A binder for this site on the Uma2 family endonuclease from Fibrella had to cover leucine and aromatic side chains while accommodating the charged groups and exposed strand backbone around them. All structures and outcomes here were computed rather than measured, so the effects are plausible but unverified predictions.

Target sequence: METAVEQRVYTVEEYLTFEETAELRHEFVDGHLVDMAGESIVANMIALNLAVFFKATLRGQPYITLTHEVKLKVNEKRRYRYPDLMVVPATARRETHMVTEAVLVAEITSESTIETDTHSKLLEYSSLPSVQCYLIIAQTEPLVEAYIRRGDAWEYKPFRAVTDSVTIPALNLTLALTDLYEGIFQ

Starting 67-residue minibinder: DDRIRSLFIRLSKLDDDDDDDDIDNGYDFLSSILKSMIDEDGDVDASRLLARVRRKRRDFDARRRRR

Modelled complex:
Amino acid sequence: METAVEQRVYTVEEYLTFEETAELRHEFVDGHLVDMAGESIVANMIALNLAVFFKATLRGQPYITLTHEVKLKVNEKRRYRYPDLMVVPATARRETHMVTEAVLVAEITSESTIETDTHSKLLEYSSLPSVQCYLIIAQTEPLVEAYIRRGDAWEYKPFRAVTDSVTIPALNLTLALTDLYEGIFQ
Amino acid sequence: DDRIRSLFIRLSKLDDDDDDDDIDNGYDFLSSILKSMIDEDGDVDASRLLARVRRKRRDFDARRRRR
Repeated sequence: METAVEQRVYTVEEYLTFEETAELRHEFVDGHLVDMAGESIVANMIALNLAVFFKATLRGQPYITLTHEVKLKVNEKRRYRYPDLMVVPATARRETHMVTEAVLVAEITSESTIETDTHSKLLEYSSLPSVQCYLIIAQTEPLVEAYIRRGDAWEYKPFRAVTDSVTIPALNLTLALTDLYEGIFQ
Repeated sequence: DDRIRSLFIRLSKLDDDDDDDDIDNGYDFLSSILKSMIDEDGDVDASRLLARVRRKRRDFDARRRRR
């Protein structure tokens, strides 16, 4: 092991206190602060398309759509994340900067985040009882990997054609990849 | 699917330093995905992978009981 200066371990209380005044966002993983990667223009545009879709289709329904900079408590003791987008019940308990549940979580992948998005975060989000859908969205090609809870089971399906649509049963919605990727690949 | 196999490989490398609940949740999740693939498509590769997942889980459970 290298010296203690190389990597500091935080308690949850220390992290939450630090994060209140920090200039940049940090995820919390097993006592370690993880810097948030910068967002590309393409990822920003995809996130906006997705937010517009949910805002329009969920209007008047008891859901809120949240984008960057809102913390998700994945595991009280060990894991706090900042998903690119969440859909959360309007009745969910929340703090000013944090929610403890989400119906849908979406991550827009980059080369630096794809390993975590497809492994650690997949297991973390699927372990939350509230989460019914996790979307992993590519920014370099049309690709959505959808993980959908159905009863006691999970299903996985990749969607690779711009003409494909992803059905999200928990929200009774269908997301067309042409809408998600509007303005991205043409 | 290479994504699901990759997840199993990652999960199989977890050990005593990792949280038991994270490991249990991971195996539950992976098993659920594989069962769904078997039930819908009769996927032989998914059946073989599920058998490997179950063996690895039993090995982990045995080590945990000895702690």

Initially, the binder's first helix lay against target T118, H119, L123 and Y156. From its second helix, F29 and I33 covered a hydrophobic patch that included target L122, Y147 and W154.

With S36→T, in the second helix, predicted binding improved relative to the starting design. Serine had only grazed target W154 and E155, whereas threonine hydrogen-bonded to the W154 backbone and packed on E155. Its added methyl probably helped orient the hydroxyl. This mutant became the running best.

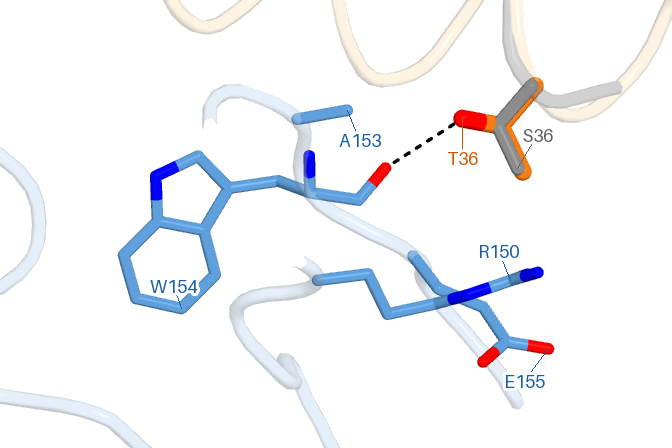
S36→T near target W154 and E155, with the old side chain gray, the new one orange and target residues blue. The close-ups each come from a single predicted structure, whose polar contacts are dashed; only those that persist from model to model count as bonds in the text.

In the S6→T + S32→V mutant, the modelled interaction was greatly weakened. The serines had hydrogen-bonded to target H119 and the W154 backbone, respectively, and the mutant could not be placed reliably. Valine lacks a hydroxyl for the backbone bond, but neither edit could be blamed individually.

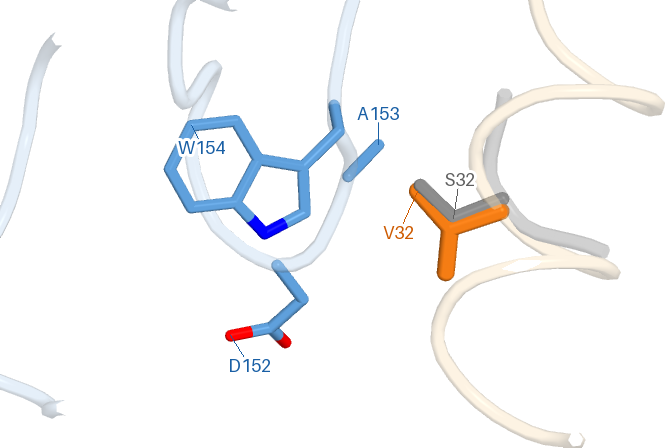
S32→V, laid onto the earlier design's pose, near target D152, A153 and W154.

Under K13→R, predicted binding was essentially unaffected. Neither cationic side chain made steady target contact from this first-helix position, and the lysine stayed.

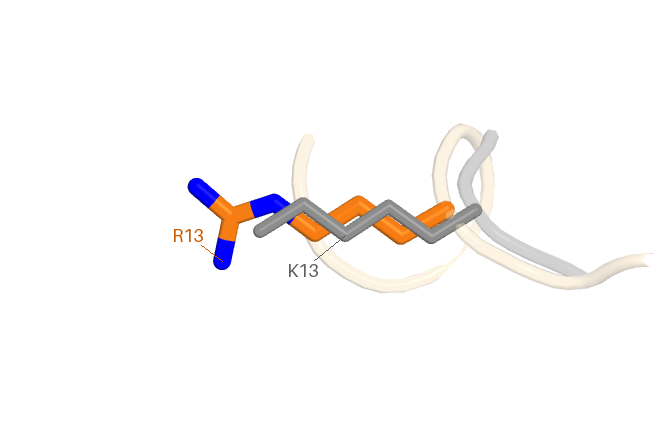
K13→R, with no target residue close enough to be drawn.

Given L7→V + F29→Y, the mutant was expected to fall far short of the running best. Binder L7 had packed on target H119 and L123, and F29 on L122, L123, S126, Y147 and W154. The binder adopted a different pose in which neither replacement made steady contact. Shortening the leucine, bringing a hydroxyl into a hydrophobic patch, or both could have been responsible.

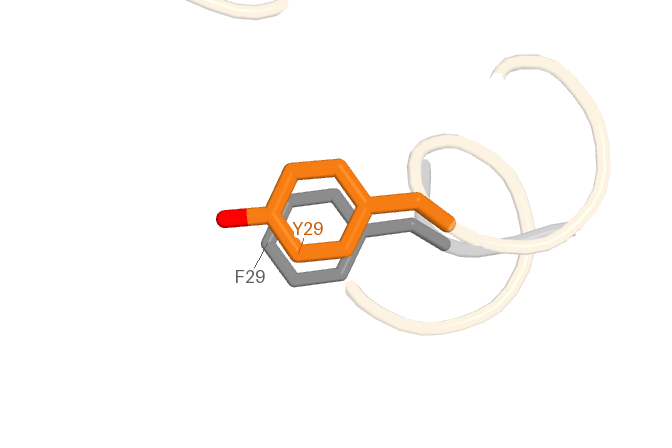
F29→Y, with the old binder laid onto the new pose and no target residue close enough to be drawn.

As a result of D22→Y, in the second helix, computed affinity decreased. The aspartate's hydrogen bond to target N75 gave way to packing on L123 and E124, while binder L11 lost contact with L123. The ring apparently did not repay these losses.

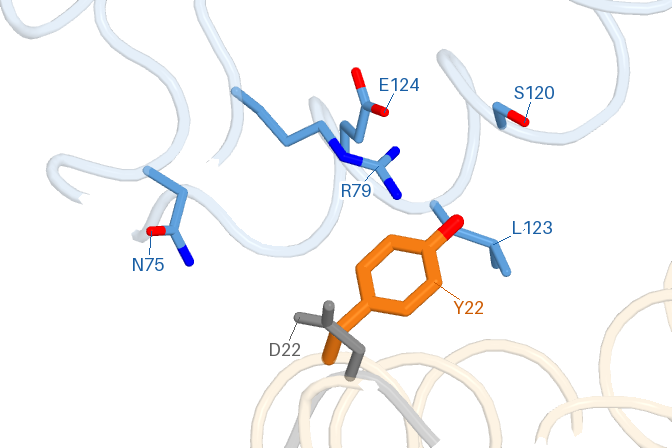
D22→Y near target N75, R79, L123 and E124.

With S32→A, predicted binding weakened relative to the running best. Alanine packed on target A153 and W154 but could not reproduce the serine's hydrogen bond to the W154 backbone. This suggested that the hydroxyl mattered, consistent with the earlier mutant containing V32.

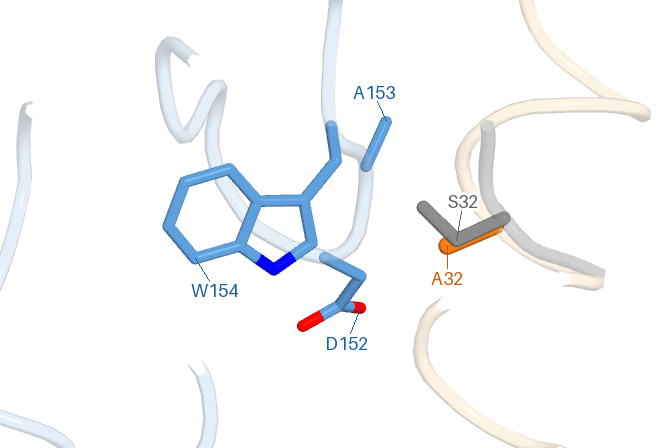
S32→A near target D152, A153 and W154.

In the S6→V mutant, the modelled interaction was strengthened. Position 6 exchanged a hydrogen bond to target H119 for packing on Y156, a suitable partner for a nonpolar side chain. The pose shifted, giving binder D2 a salt bridge with target R160 and bringing binder R3 onto P158, although R3 lost target T118 and E145. The gain may have reflected this whole rearrangement. V6 joined T36 in the running best.

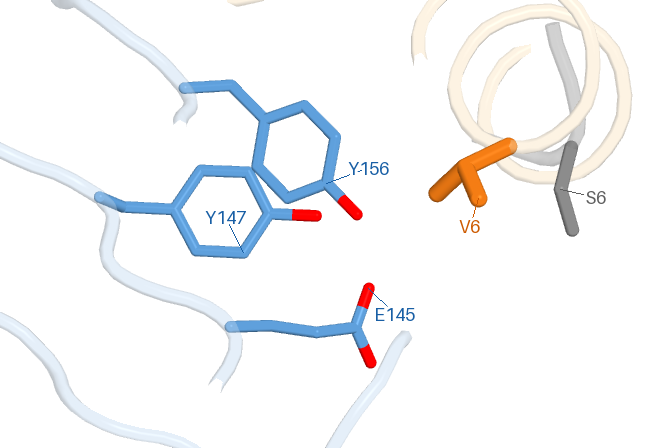
S6→V, with the old binder laid onto the new pose, near target E145, Y147 and Y156.

Under D2→E + F29→L, predicted binding was better. The longer glutamate kept the salt bridge with target R160 and added packing on P158 and R160. Leucine retained target L122, S126 and W154 but gave up Y147, showing that the patch did not require an aromatic partner in the model. Their separate contributions were unresolved, and both edits were carried forward.

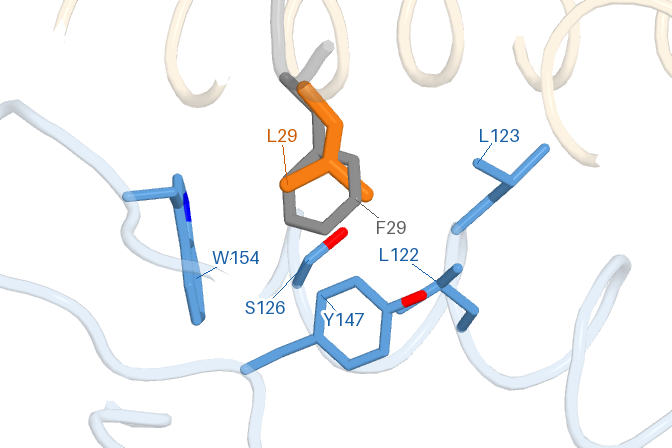
F29→L near target L122, S126, Y147 and W154.

Given G26→A, in the second helix, the mutant was expected to fall short of the running best. The new methyl packed on target L123, which glycine had scarcely reached, but binder K13 and D17 lost their contacts with H119. Even this small addition may have disturbed the neighbouring fit.

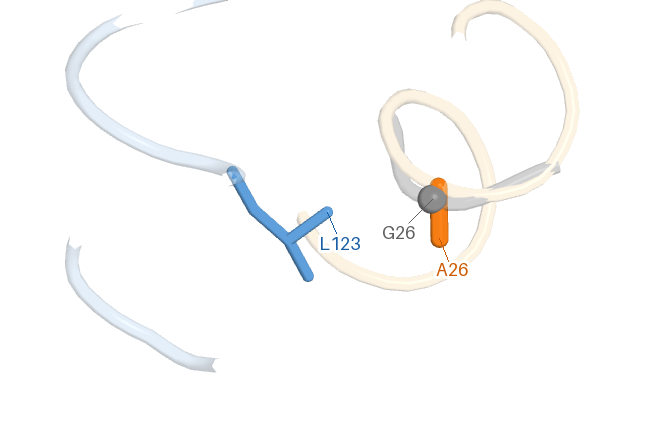
G26→A beside target L123.

As a result of E40→Y, computed affinity decreased sharply. The glutamate had sat near the like charge of target E155, and tyrosine made no steady contact. The pose shifted, and binder E2 lost target P158 and R160. The local contacts did not explain why.

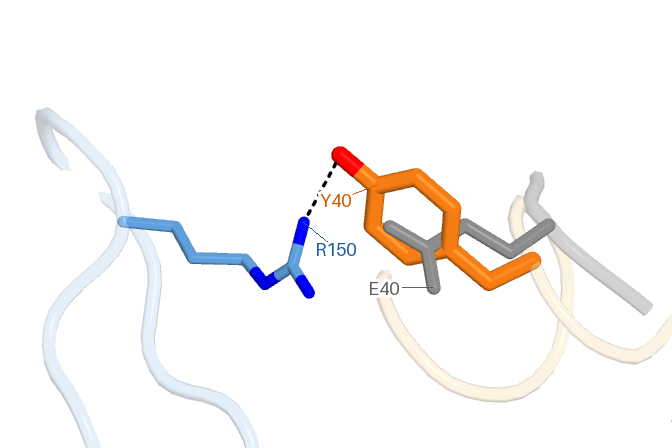
E40→Y near target R150.

With R3→Y, predicted binding weakened. Arginine had packed on both target Y156 and P158, whereas tyrosine kept only P158. The rigid ring was perhaps less able to lie along both.

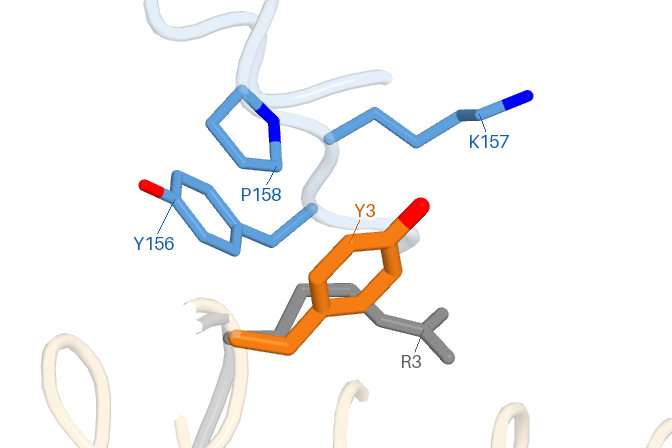
R3→Y near target Y156, K157 and P158.

In the N25→L mutant, the modelled interaction was preserved. Asparagine had brushed target L123 and S127, and leucine packed on S127. A small polar partner presumably offered little hydrophobic reward, and N25 stayed.

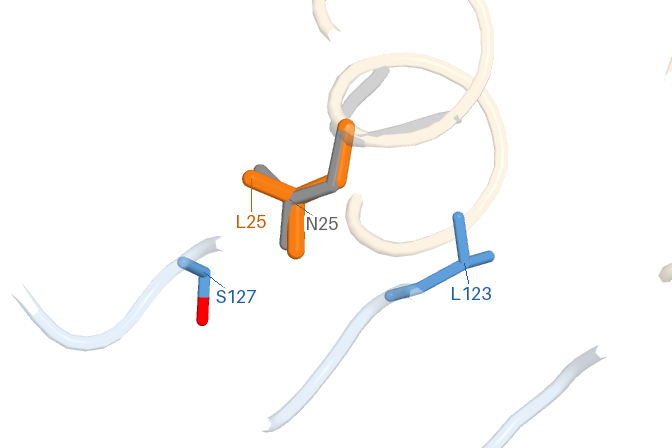
N25→L near target L123 and S127.

Under G26→M + E40→Y, predicted binding was worse. Methionine reached target H119, L122 and L123, while tyrosine again lacked a steady partner. As with A26, binder K13 and D17 lost H119, and binder D19 also lost its salt bridge with target R79. The drop was smaller than with Y40 alone, so methionine may have offset some of that cost.

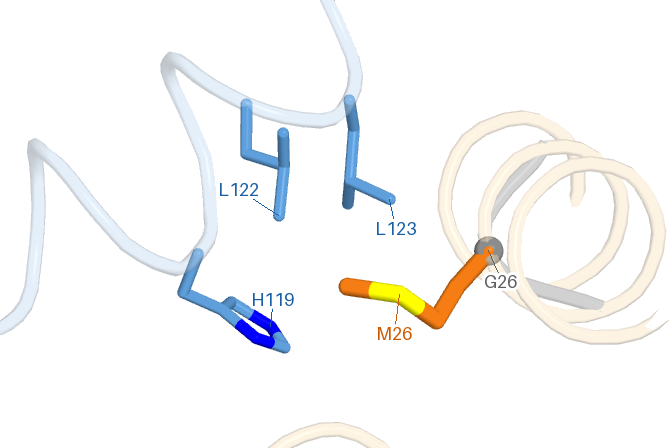
G26→M near target H119, L122 and L123.

Given V6→W + D17→I, the mutant was expected to trail the running best. Tryptophan kept target Y156, added T118 and E145, and hydrogen-bonded to Y147, while binder R10 lost its bonds to E145 and Y147. In the loop, isoleucine kept the aspartate's packing on target H119 but not its hydrogen bond. Displacement of R10 or loss of that bond could each have contributed.

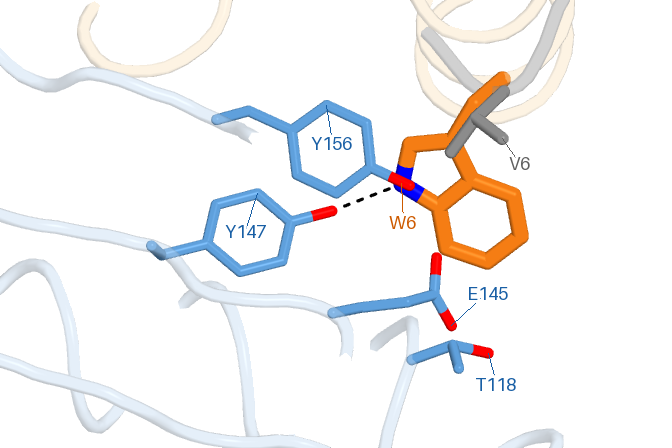
V6→W near target T118, E145, Y147 and Y156.

As a result of R3→L + L14→N, computed affinity fell steeply. Leucine at position 3 retained packing on target Y156 and P158, but binder E2 lost P158 and R160. L14 had lightly touched target H119 and L123, and asparagine made no steady contact. Being polar and a poorer helix former, it may have unsettled the first helix, although its effect was not isolated.

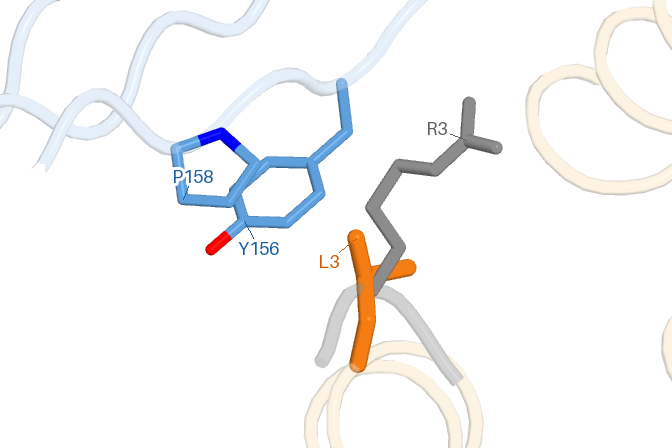
R3→L near target Y156 and P158.

With I33→P, predicted binding was greatly weakened. Isoleucine had packed on target Y147, W154 and Y156, and the mutant had no reliable placement. Proline lacks an amide hydrogen and probably distorted the second helix as well as removing this packing.

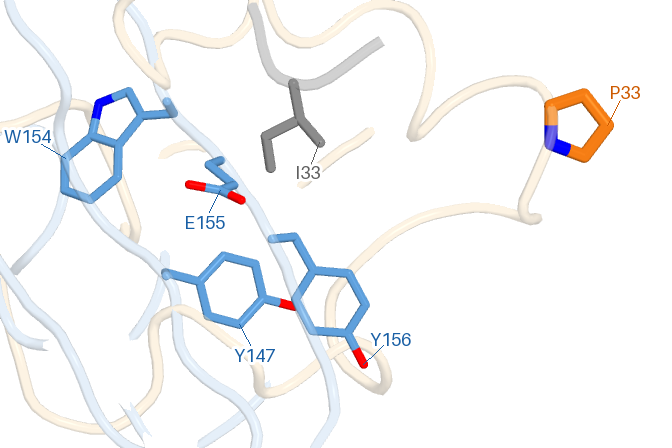
I33→P, laid onto the earlier design's pose, near target Y147, W154 and Y156.

In the E40→L mutant, the modelled interaction was about as strong as before. Leucine removed the like-charge pairing with target E155 and made no steady contact. That repulsion therefore seemed minor, and the earlier cost of Y40 probably arose from tyrosine itself. E40 stayed.

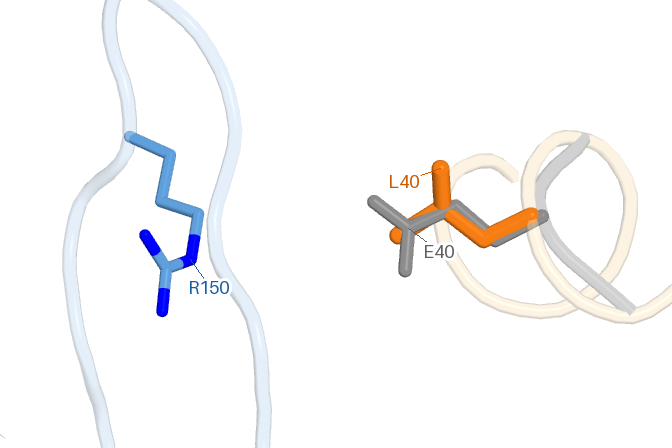
E40→L near target R150.

Under L7→W, predicted binding was much worse. Leucine had only skimmed target Y156 in this pose, whereas tryptophan packed on L122, Y147 and Y156. However, binder K13 lost target H119, and binder S32 lost its packing on W154. The bulky indole may have wedged its neighbours away from the surface.

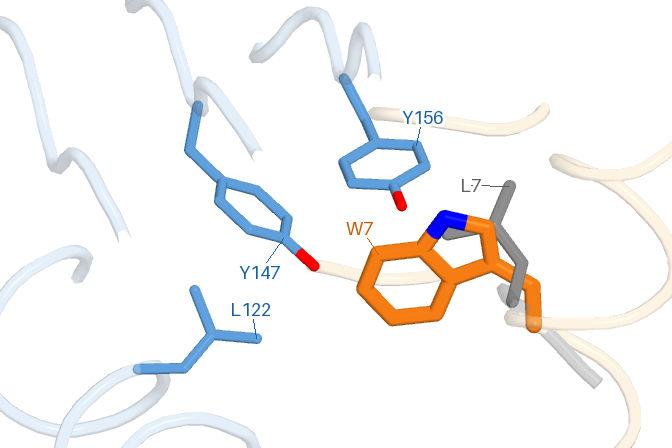
L7→W near target L122, Y147 and Y156.

The best design overall carried D2→E + S6→V + F29→L + S36→T. It was predicted to bind far better than the starting design, with a confidently modelled interface.

Final sequence: DERIRVLFIRLSKLDDDDDDDDIDNGYDLLSSILKTMIDEDGDVDASRLLARVRRKRRDFDARRRRR

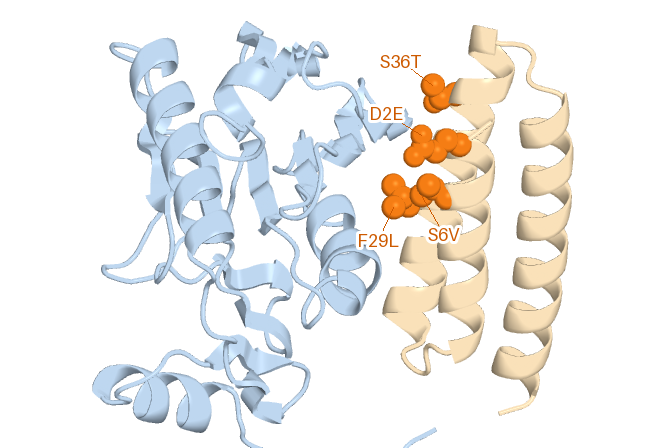
The final complex, with the target pale blue, the binder pale orange and side chains that differ from the start shown as orange spheres.

The predictions favored moderately sized aliphatic side chains at binder positions 6, 29 and 33, covering target L122, Y147, W154 and Y156, with hydroxyls at 32 and 36 bonding to the W154 backbone. Around this core they favored an acid at binder position 2 for target R160 and arginine at 3 along Y156 and P158. The best model also paired binder R10 with target E145 and Y147, K13 with E115 and H119, D17 with H119, and D19 and D22 with R79.

The predictions argued against enlarging binder G26, placing tryptophan at 7 or proline at 33, removing the hydroxyl at 32, and introducing tyrosine at 3, 22 or 40. Extra packing tended to bring no predicted benefit when it came at the expense of the surrounding contacts.